Mutating an antibody Fv against Zooshikella CheW

An arginine on a loop of the target, the chemotaxis protein CheW from Zooshikella, was held by both chains of the starting antibody through a salt bridge, hydrogen bonds and packing. All structures here were modeled, and the effects on binding were estimated from them without experimental testing.

Target sequence, possibly one domain of the protein: MDKQYLCFHLNGEYFVHSVSSIREVMPYLEPTPVPGSPDIVEGVLNIRGNVVSIISAQKLFNLNKSQTSVDSCIIIFDSQSDLYGLSVDAVDEIVTFNQSKMHVSEAENDLSKSPFIRGTVKHSKGLLIIVDFMNLLVIEQNTLRGG

Starting Fv: VH: EVQLVQSGAEVKKPGASVKVSCKASGYIFTVYAIYWVRQAPGQGLEWIGEIFPLYGKTNFNEKFKSRATLTVDTSTSTAYLELSSLRSEDTAVYYCARGTLLDYWGQGTLVTVSS VL: DIQMTQSPSSLSASVGDRVTITCKASQNINNELAWFQQKPGKAPKGLIYSASTLQSGVPSRFSGSGSGTDFTLTISSLQPEDFATYYCQQHYSSSLTFGQGTKVEIK

The two are predicted to dock like this:
Amino acid sequence: MDKQYLCFHLNGEYFVHSVSSIREVMPYLEPTPVPGSPDIVEGVLNIRGNVVSIISAQKLFNLNKSQTSVDSCIIIFDSQSDLYGLSVDAVDEIVTFNQSKMHVSEAENDLSKSPFIRGTVKHSKGLLIIVDFMNLLVIEQNTLRGG
Amino acid sequence: EVQLVQSGAEVKKPGASVKVSCKASGYIFTVYAIYWVRQAPGQGLEWIGEIFPLYGKTNFNEKFKSRATLTVDTSTSTAYLELSSLRSEDTAVYYCARGTLLDYWGQGTLVTVSS
Amino acid sequence: DIQMTQSPSSLSASVGDRVTITCKASQNINNELAWFQQKPGKAPKGLIYSASTLQSGVPSRFSGSGSGTDFTLTISSLQPEDFATYYCQQHYSSSLTFGQGTKVEIK
């Protein structure tokens, strides 16, 4: 059962995210900073009457920040009536593979220590790092409940 | 390179329907909205609506909501605008454009409605 | 709907002139404003988005400024290919609206 993923670039690496929660991709727009927001939040944009928080994928994944370029994009995710944006270095293409072919590496997970990295898959274009941005939002919400 | 290529000109009678196509290439069709905008002769630009191909979700200018239908065929990377119950004031060039910023436009399709 | 009002409706200018076109929004739209150029018989072409960011391939003689409700498109030195109609457009609200257009004609 093959699924579609959007491939994007961060610091020269290939990342993929399931398209099921992606609303659209748009060219990078400078967000308005929000005082007191977490470091991973670049700011907010108003898009067609929606206030959309823009999160830096590089900071979210603990990567070295690169310069914003003409190829920089924002991937808009729809999370249960809220819209969130993820800024990335570039959007590449749609890739298709069966989720069962995903290789979950303990070394990869341990090295990143990231709850949003699900694993990797070998593809004709190279090694793809599979991420789940929506799962991170759920995990953050649940940690506030742990008491 | 991004391209949006639209279907050819149409001549219609009042009360008929028209379906305009917009074939996209050079980018990932499913993750960009397709906007539809029209321009009556000698007039400015008027937003009709947009469709998000991945979800099939649509938004409309209220003026057109009851008469306009937006669809996509992701297998051919083609978007469609269908406008029904045509009137003479629907005579216009109809454009498709890509994304919230309308950064790439099709060449336009002239629809003429005359009795 | 957010009304977008352009001034002037038309202007005549010579090659080399500095041209300024204004656009006023009926309410605050932050910097969510784009400028488009349209030549007769052609589709509109994007020039500027986010009030001041040039689209790829747009000559540097074009610039945009403003925020809130008042916006300006400037052509620093008008060229023969710049005679066209210019439209502003906001994407802040759920309804997209365009200004009525400004026709730039050769003097």

Binder residues carry H: or L: for the heavy or light chain, and target residues, such as that arginine, Arg48, have no prefix. Numbering is sequential along each chain and follows no antibody scheme.

Round 1 tried H:A33R + H:Y55K. H:Ala33 in CDR-H1 had only grazed Glu24, while H:Tyr55 in CDR-H2 had hydrogen-bonded to the backbone from Ser20 to Ile22 and leaned on Ile22 and Arg23. Predicted binding improved greatly, and this became the working design. H:Arg33 formed a salt bridge with Glu24 and bonded to the Arg23 backbone, while H:Lys55 kept the bonds to Ser20 and Ile22. The new charge pair plausibly outweighed repulsion from Arg23, though neither mutation was tested alone.

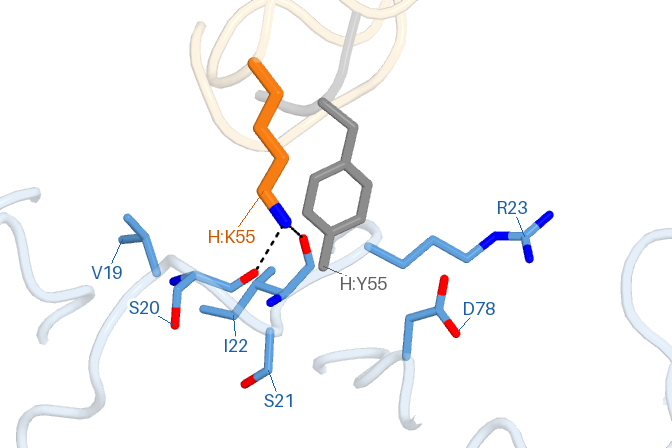
H:Y55K beside target Val19 through Arg23, with the old side chain gray, the new one orange and target residues blue. Dashes in these pictures mark polar contacts in a single prediction; the text follows the consensus of the predictions, so the two can differ.

Round 2 tried H:D103Y + L:N31T + L:S93Q. H:Asp103 had brushed Pro27, L:Asn31 had hydrogen-bonded to Asn46, and L:Ser93 had made a backbone bond to Arg48. The change was predicted to hurt binding badly. No reliable pose emerged, so contacts could not explain the loss.

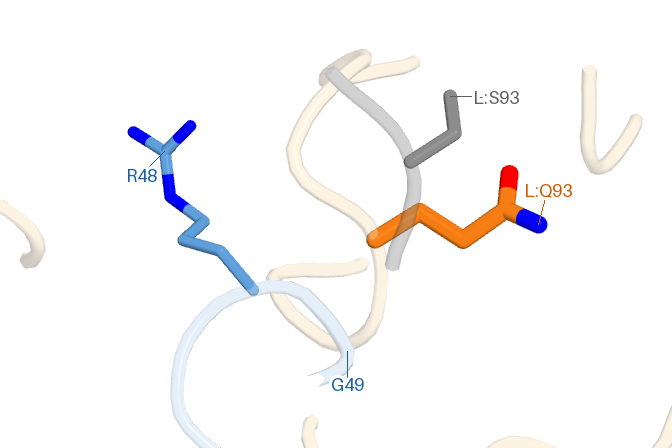
L:S93Q with target Arg48 and Gly49.

Round 3 tried H:L54I + L:Y92S. H:Leu54 had rested on Val19, and L:Tyr92 in CDR-L3 had lain against Gly49, sharing a backbone hydrogen bond. The variant was expected to engage CheW about as strongly as the working design and was not kept. Isoleucine still covered Val19 and serine preserved the bond, suggesting that the tyrosine ring was dispensable.

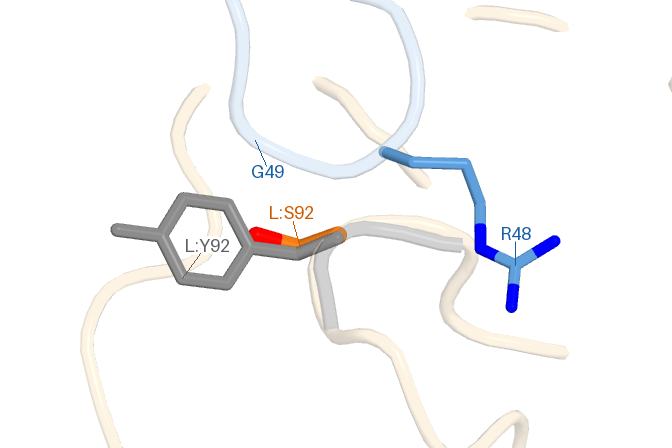
L:Y92S near target Arg48 and Gly49.

Round 4 tried H:I28L + L:Y92S. H:Ile28 in CDR-H1 had lain along the strand from Val91 to Ile94, and L:Tyr92 against Gly49. The modeled complex bound more tightly, and both mutations were carried forward. H:Leu28 packed against Glu93 alone, while H:Arg33 settled onto Glu24 and H:Lys55 gained a bond to the Val19 backbone. Given round 3, leucine seemed the likelier contributor, perhaps by letting the heavy-chain loops seat better.

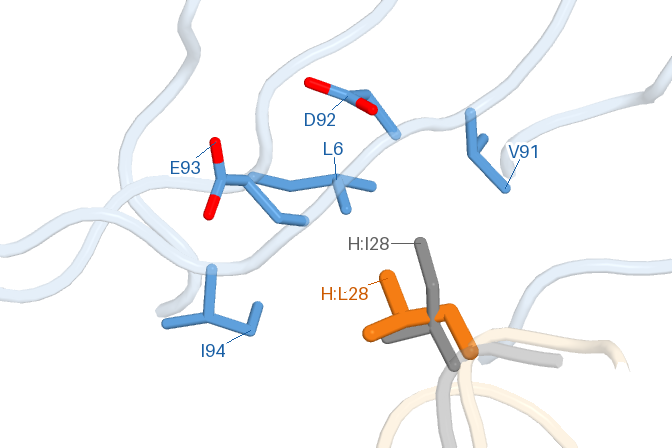
H:I28L beside target Leu6 and Val91 through Ile94.

Round 5 tried L:N31T + L:S93R, at positions bonded to Asn46 and Arg48 respectively. Computed binding stayed about level, and the working design was unchanged. Threonine's hydroxyl could stand in for the amide, and the backbone bond to Arg48 survived. This cast suspicion on H:D103Y in round 2, without isolating it.

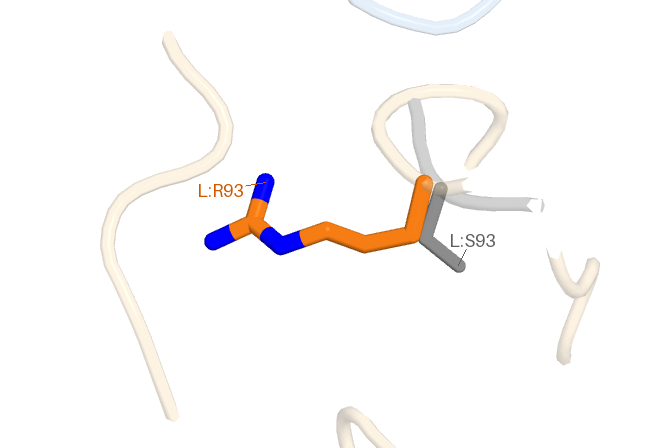
L:S93R, with no target residue near enough to draw.

Round 6 tried H:R33N + H:L54F. H:Arg33 had held Glu24 and the Arg23 backbone, and H:Leu54 had touched Val19. Predicted binding deteriorated sharply, and the variant could not be placed with confidence. Asparagine could not supply the salt bridge, and the bulkier phenylalanine may also have fitted poorly.

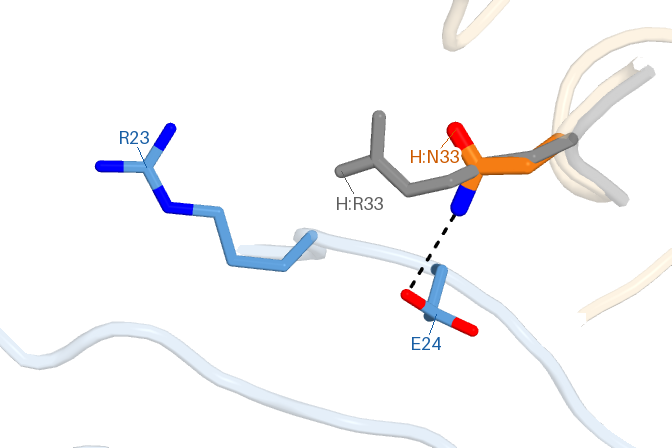
H:R33N with target Arg23 and Glu24.

Round 7 tried H:E50D + L:N31W. H:Glu50 in CDR-H2 had formed the salt bridge with Arg48, and L:Asn31 in CDR-L1 had bonded to Asn46. The pair hurt modeled binding severely. Aspartate kept the bridge, but tryptophan traded the Asn46 bond for packing against Thr32. L:Glu32 lost its bonds to the backbone of Arg48 and Gly49, and H:Arg33 lost its Arg23 bond and lay near the like-charged Arg48. A shorter acid, a larger ring or both had probably distorted this polar network.

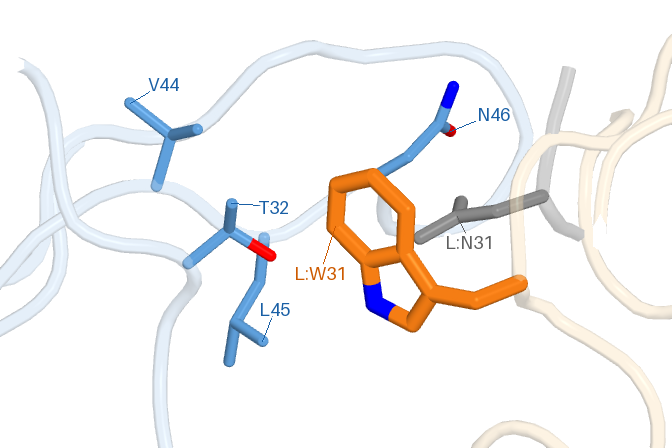
L:N31W among target Thr32, Val44, Leu45 and Asn46.

Round 8 tried H:R98Y + H:T100I in CDR-H3. H:Arg98 had scarcely reached Pro27, whereas H:Thr100 had hydrogen-bonded to Glu24. The variant was predicted to engage CheW less strongly than the working design. H:Tyr98 stayed peripheral, and H:Ile100 lay against Met26 and Ile47, with no hydroxyl to offer Glu24. Bonds from H:Arg33 to Arg23 and from H:Tyr35 to Arg48 also disappeared. The added hydrophobic contact apparently did not repay the polar losses.

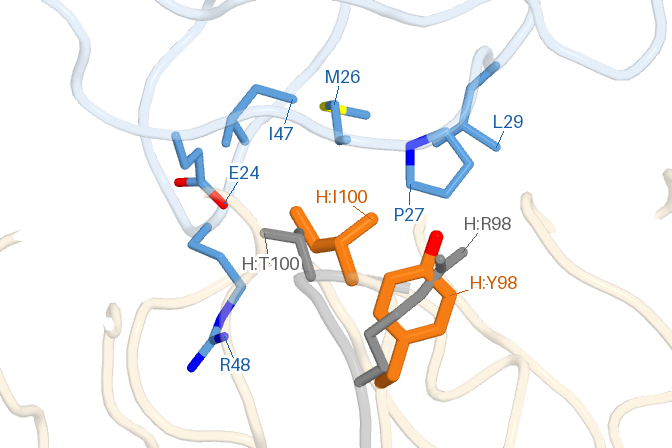
H:R98Y + H:T100I with target Glu24, Met26, Pro27 and Ile47.

Round 9 tried the reversions H:R33A + L:S92Y. The arginine had engaged Arg23 and Glu24, and the serine had bonded to Gly49 through its backbone. The computed complex bound far less tightly. Alanine hardly reached Glu24, while tyrosine kept the Gly49 bond and touched Asn46. Several bonds elsewhere were lost, including that from L:Asn31 to Asn46. Since L:Y92S had seemed neutral in round 3, the missing arginine was the likelier cause.

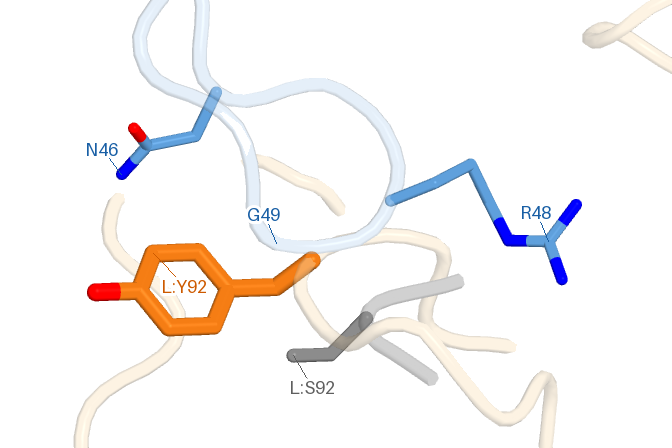
L:S92Y beside target Asn46, Arg48 and Gly49.

Round 10 tried H:Y35R + L:Y49L. H:Tyr35 had hydrogen-bonded to Arg48, and the framework residue L:Tyr49 had covered Leu29. Expected binding dropped steeply, with no dependable pose to inspect. A positive charge beside Arg48 may have been repelled, and leucine may have lacked the ring's reach.

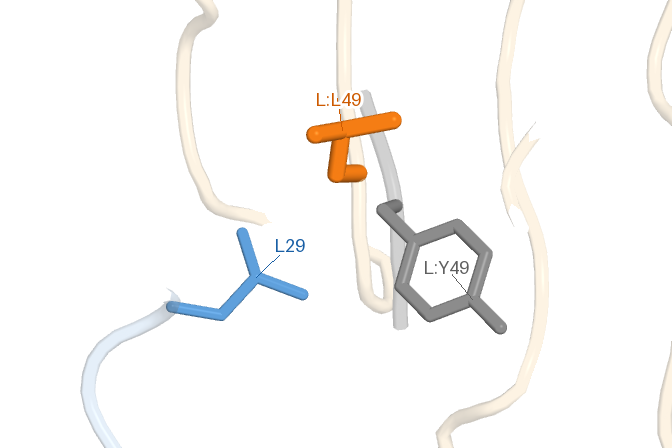
L:Y49L near target Leu29, with the variant laid onto the earlier design's pose.

Round 11 tried H:L28I + H:F52K. H:Leu28 had touched Glu93, and H:Phe52 in CDR-H2 had lain across Arg23 and Glu24. Predicted binding deteriorated greatly, and the binding geometry was uncertain. Replacing an aromatic surface with a positive charge beside Arg23 was a plausible cause, though the reversion could have contributed.

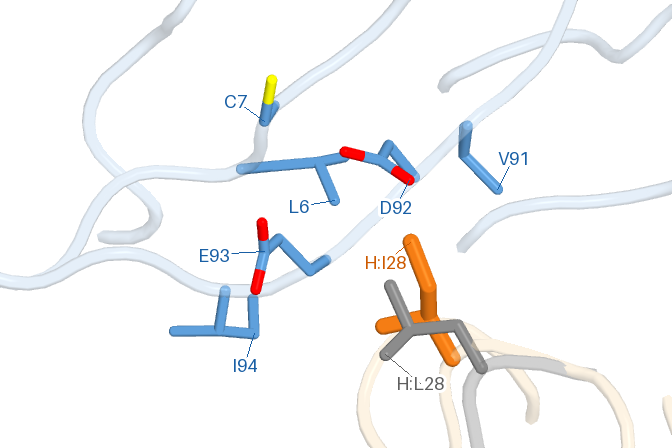
H:L28I near target Val91 through Ile94, superposed on the earlier design's pose.

Round 12 tried H:L28I + H:R33V + L:S92Y. The leucine had contacted Glu93, the arginine Arg23 and Glu24, and the serine Gly49. Together the mutations were computed to hurt binding heavily, and no trustworthy complex resulted. As with asparagine and alanine, valine left Glu24 without its charged partner, a likely common cause.

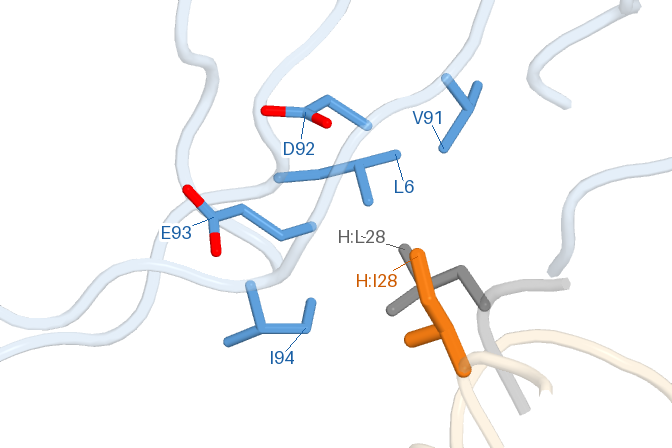
H:L28I with target Leu6 and Val91 through Ile94.

Round 13 tried H:G56D + L:E32G + L:S50D. H:Gly56 had made no lasting contact, and L:Ser50 in CDR-L2 had skimmed Leu29. L:Glu32 had rested on Asn46 and bonded to the backbone of Arg48 and Gly49. The variant was predicted to engage CheW more strongly and became the working design. L:Asp50 packed against Asn46 and bonded to its backbone, and L:Tyr49 and L:His91 gained bonds to that backbone too. L:Gly32 made little contact, H:Asp56 had no steady partner, and L:Ser92 lost its Gly49 bond. Removing the glutamate may have made room for neighbors to close around Asn46.

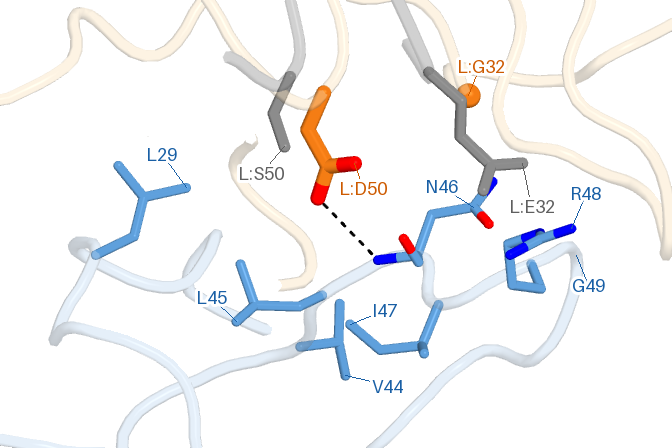
L:E32G + L:S50D with target Leu29 and Val44 through Gly49.

Round 14 tried H:L28I + L:D50S + L:S92Y. H:Leu28 had touched Glu93, L:Asp50 had held Asn46, and L:Ser92 had only brushed Asn46, Arg48 and Gly49. The modeled complex bound much less tightly. Isoleucine regained its wider strand contact and tyrosine the Gly49 bond, but neither L:Ser50 nor L:Tyr49 bonded to Asn46, and H:Lys55 released Val19. Those losses seemed to outweigh the gains.

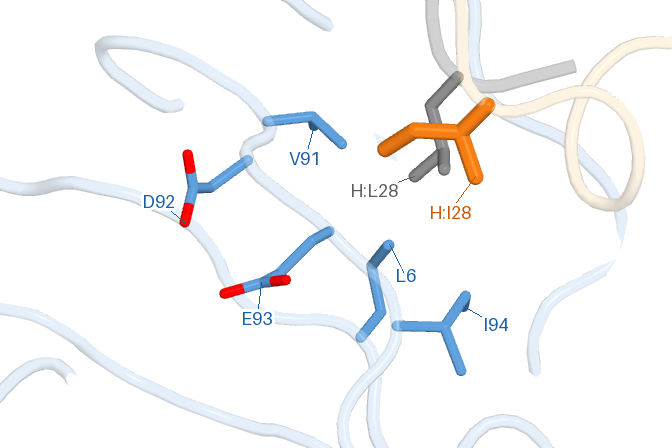
H:L28I alongside target Val91, Asp92, Glu93 and Ile94.

Round 15 tried H:L28Y + L:N31T. The leucine had rested on Glu93, and the asparagine had bonded to Asn46. Predicted binding dropped sharply. H:Tyr28 spanned Val91 to Glu93 and hydrogen-bonded to Asp92, but L:Thr31 scarcely met Asn46. H:Arg33 lost its packing against Arg23, as did L:His91 against Asn46. The large ring may have shifted the binder, or threonine, tolerated in round 5, may have suited the remodeled light chain less well.

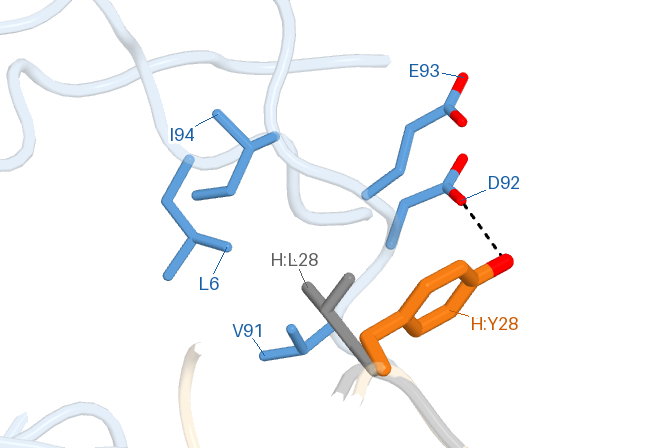
H:L28Y beside target Leu6 and Val91 through Ile94.

The best design came from round 13 and was predicted to bind far better than the start, with a confidently modeled interface. It carried H:I28L + H:A33R + H:Y55K + H:G56D + L:E32G + L:S50D + L:Y92S.

Final Fv: VH: EVQLVQSGAEVKKPGASVKVSCKASGYLFTVYRIYWVRQAPGQGLEWIGEIFPLKDKTNFNEKFKSRATLTVDTSTSTAYLELSSLRSEDTAVYYCARGTLLDYWGQGTLVTVSS VL: DIQMTQSPSSLSASVGDRVTITCKASQNINNGLAWFQQKPGKAPKGLIYDASTLQSGVPSRFSGSGSGTDFTLTISSLQPEDFATYYCQQHSSSSLTFGQGTKVEIK

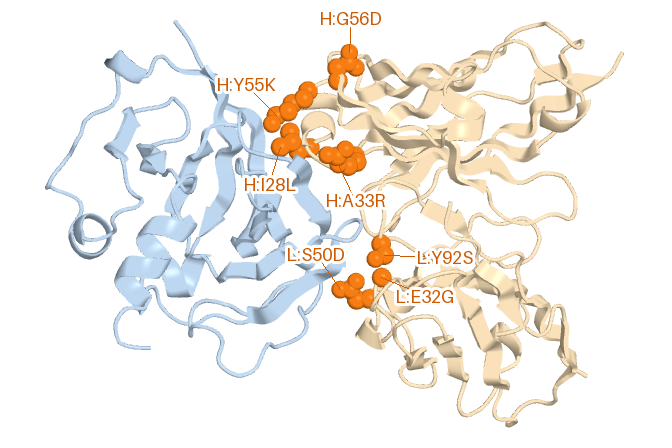
The whole final complex, with CheW pale blue, the binder pale orange and side chains that differ from the start as orange spheres.

The predictions favored complementary charges at two points: arginine at H:33 for Glu24, supported by the H:Thr100 hydroxyl, and glutamate at H:50 for Arg48, supported by CDR-L3 backbone bonds. Around Asn46 they favored hydrogen-bonding groups from L:Asn31, L:Tyr49, L:Asp50 and L:His91, with glycine at L:32. H:Lys55 supplied a donor for the backbone around Ser20, while H:Phe52, H:Leu54, H:Tyr32 and H:Leu101 provided aromatic and aliphatic packing. Leucine was preferred at H:28 even though isoleucine and tyrosine touched more of the strand.

They disfavored variants that removed H:Arg33, replaced H:Tyr35 or H:Phe52 with positive residues beside target arginines, or traded hydrogen bonds for bulk at H:100 and L:31. Every round combined mutations, so each single-position preference remained an inference.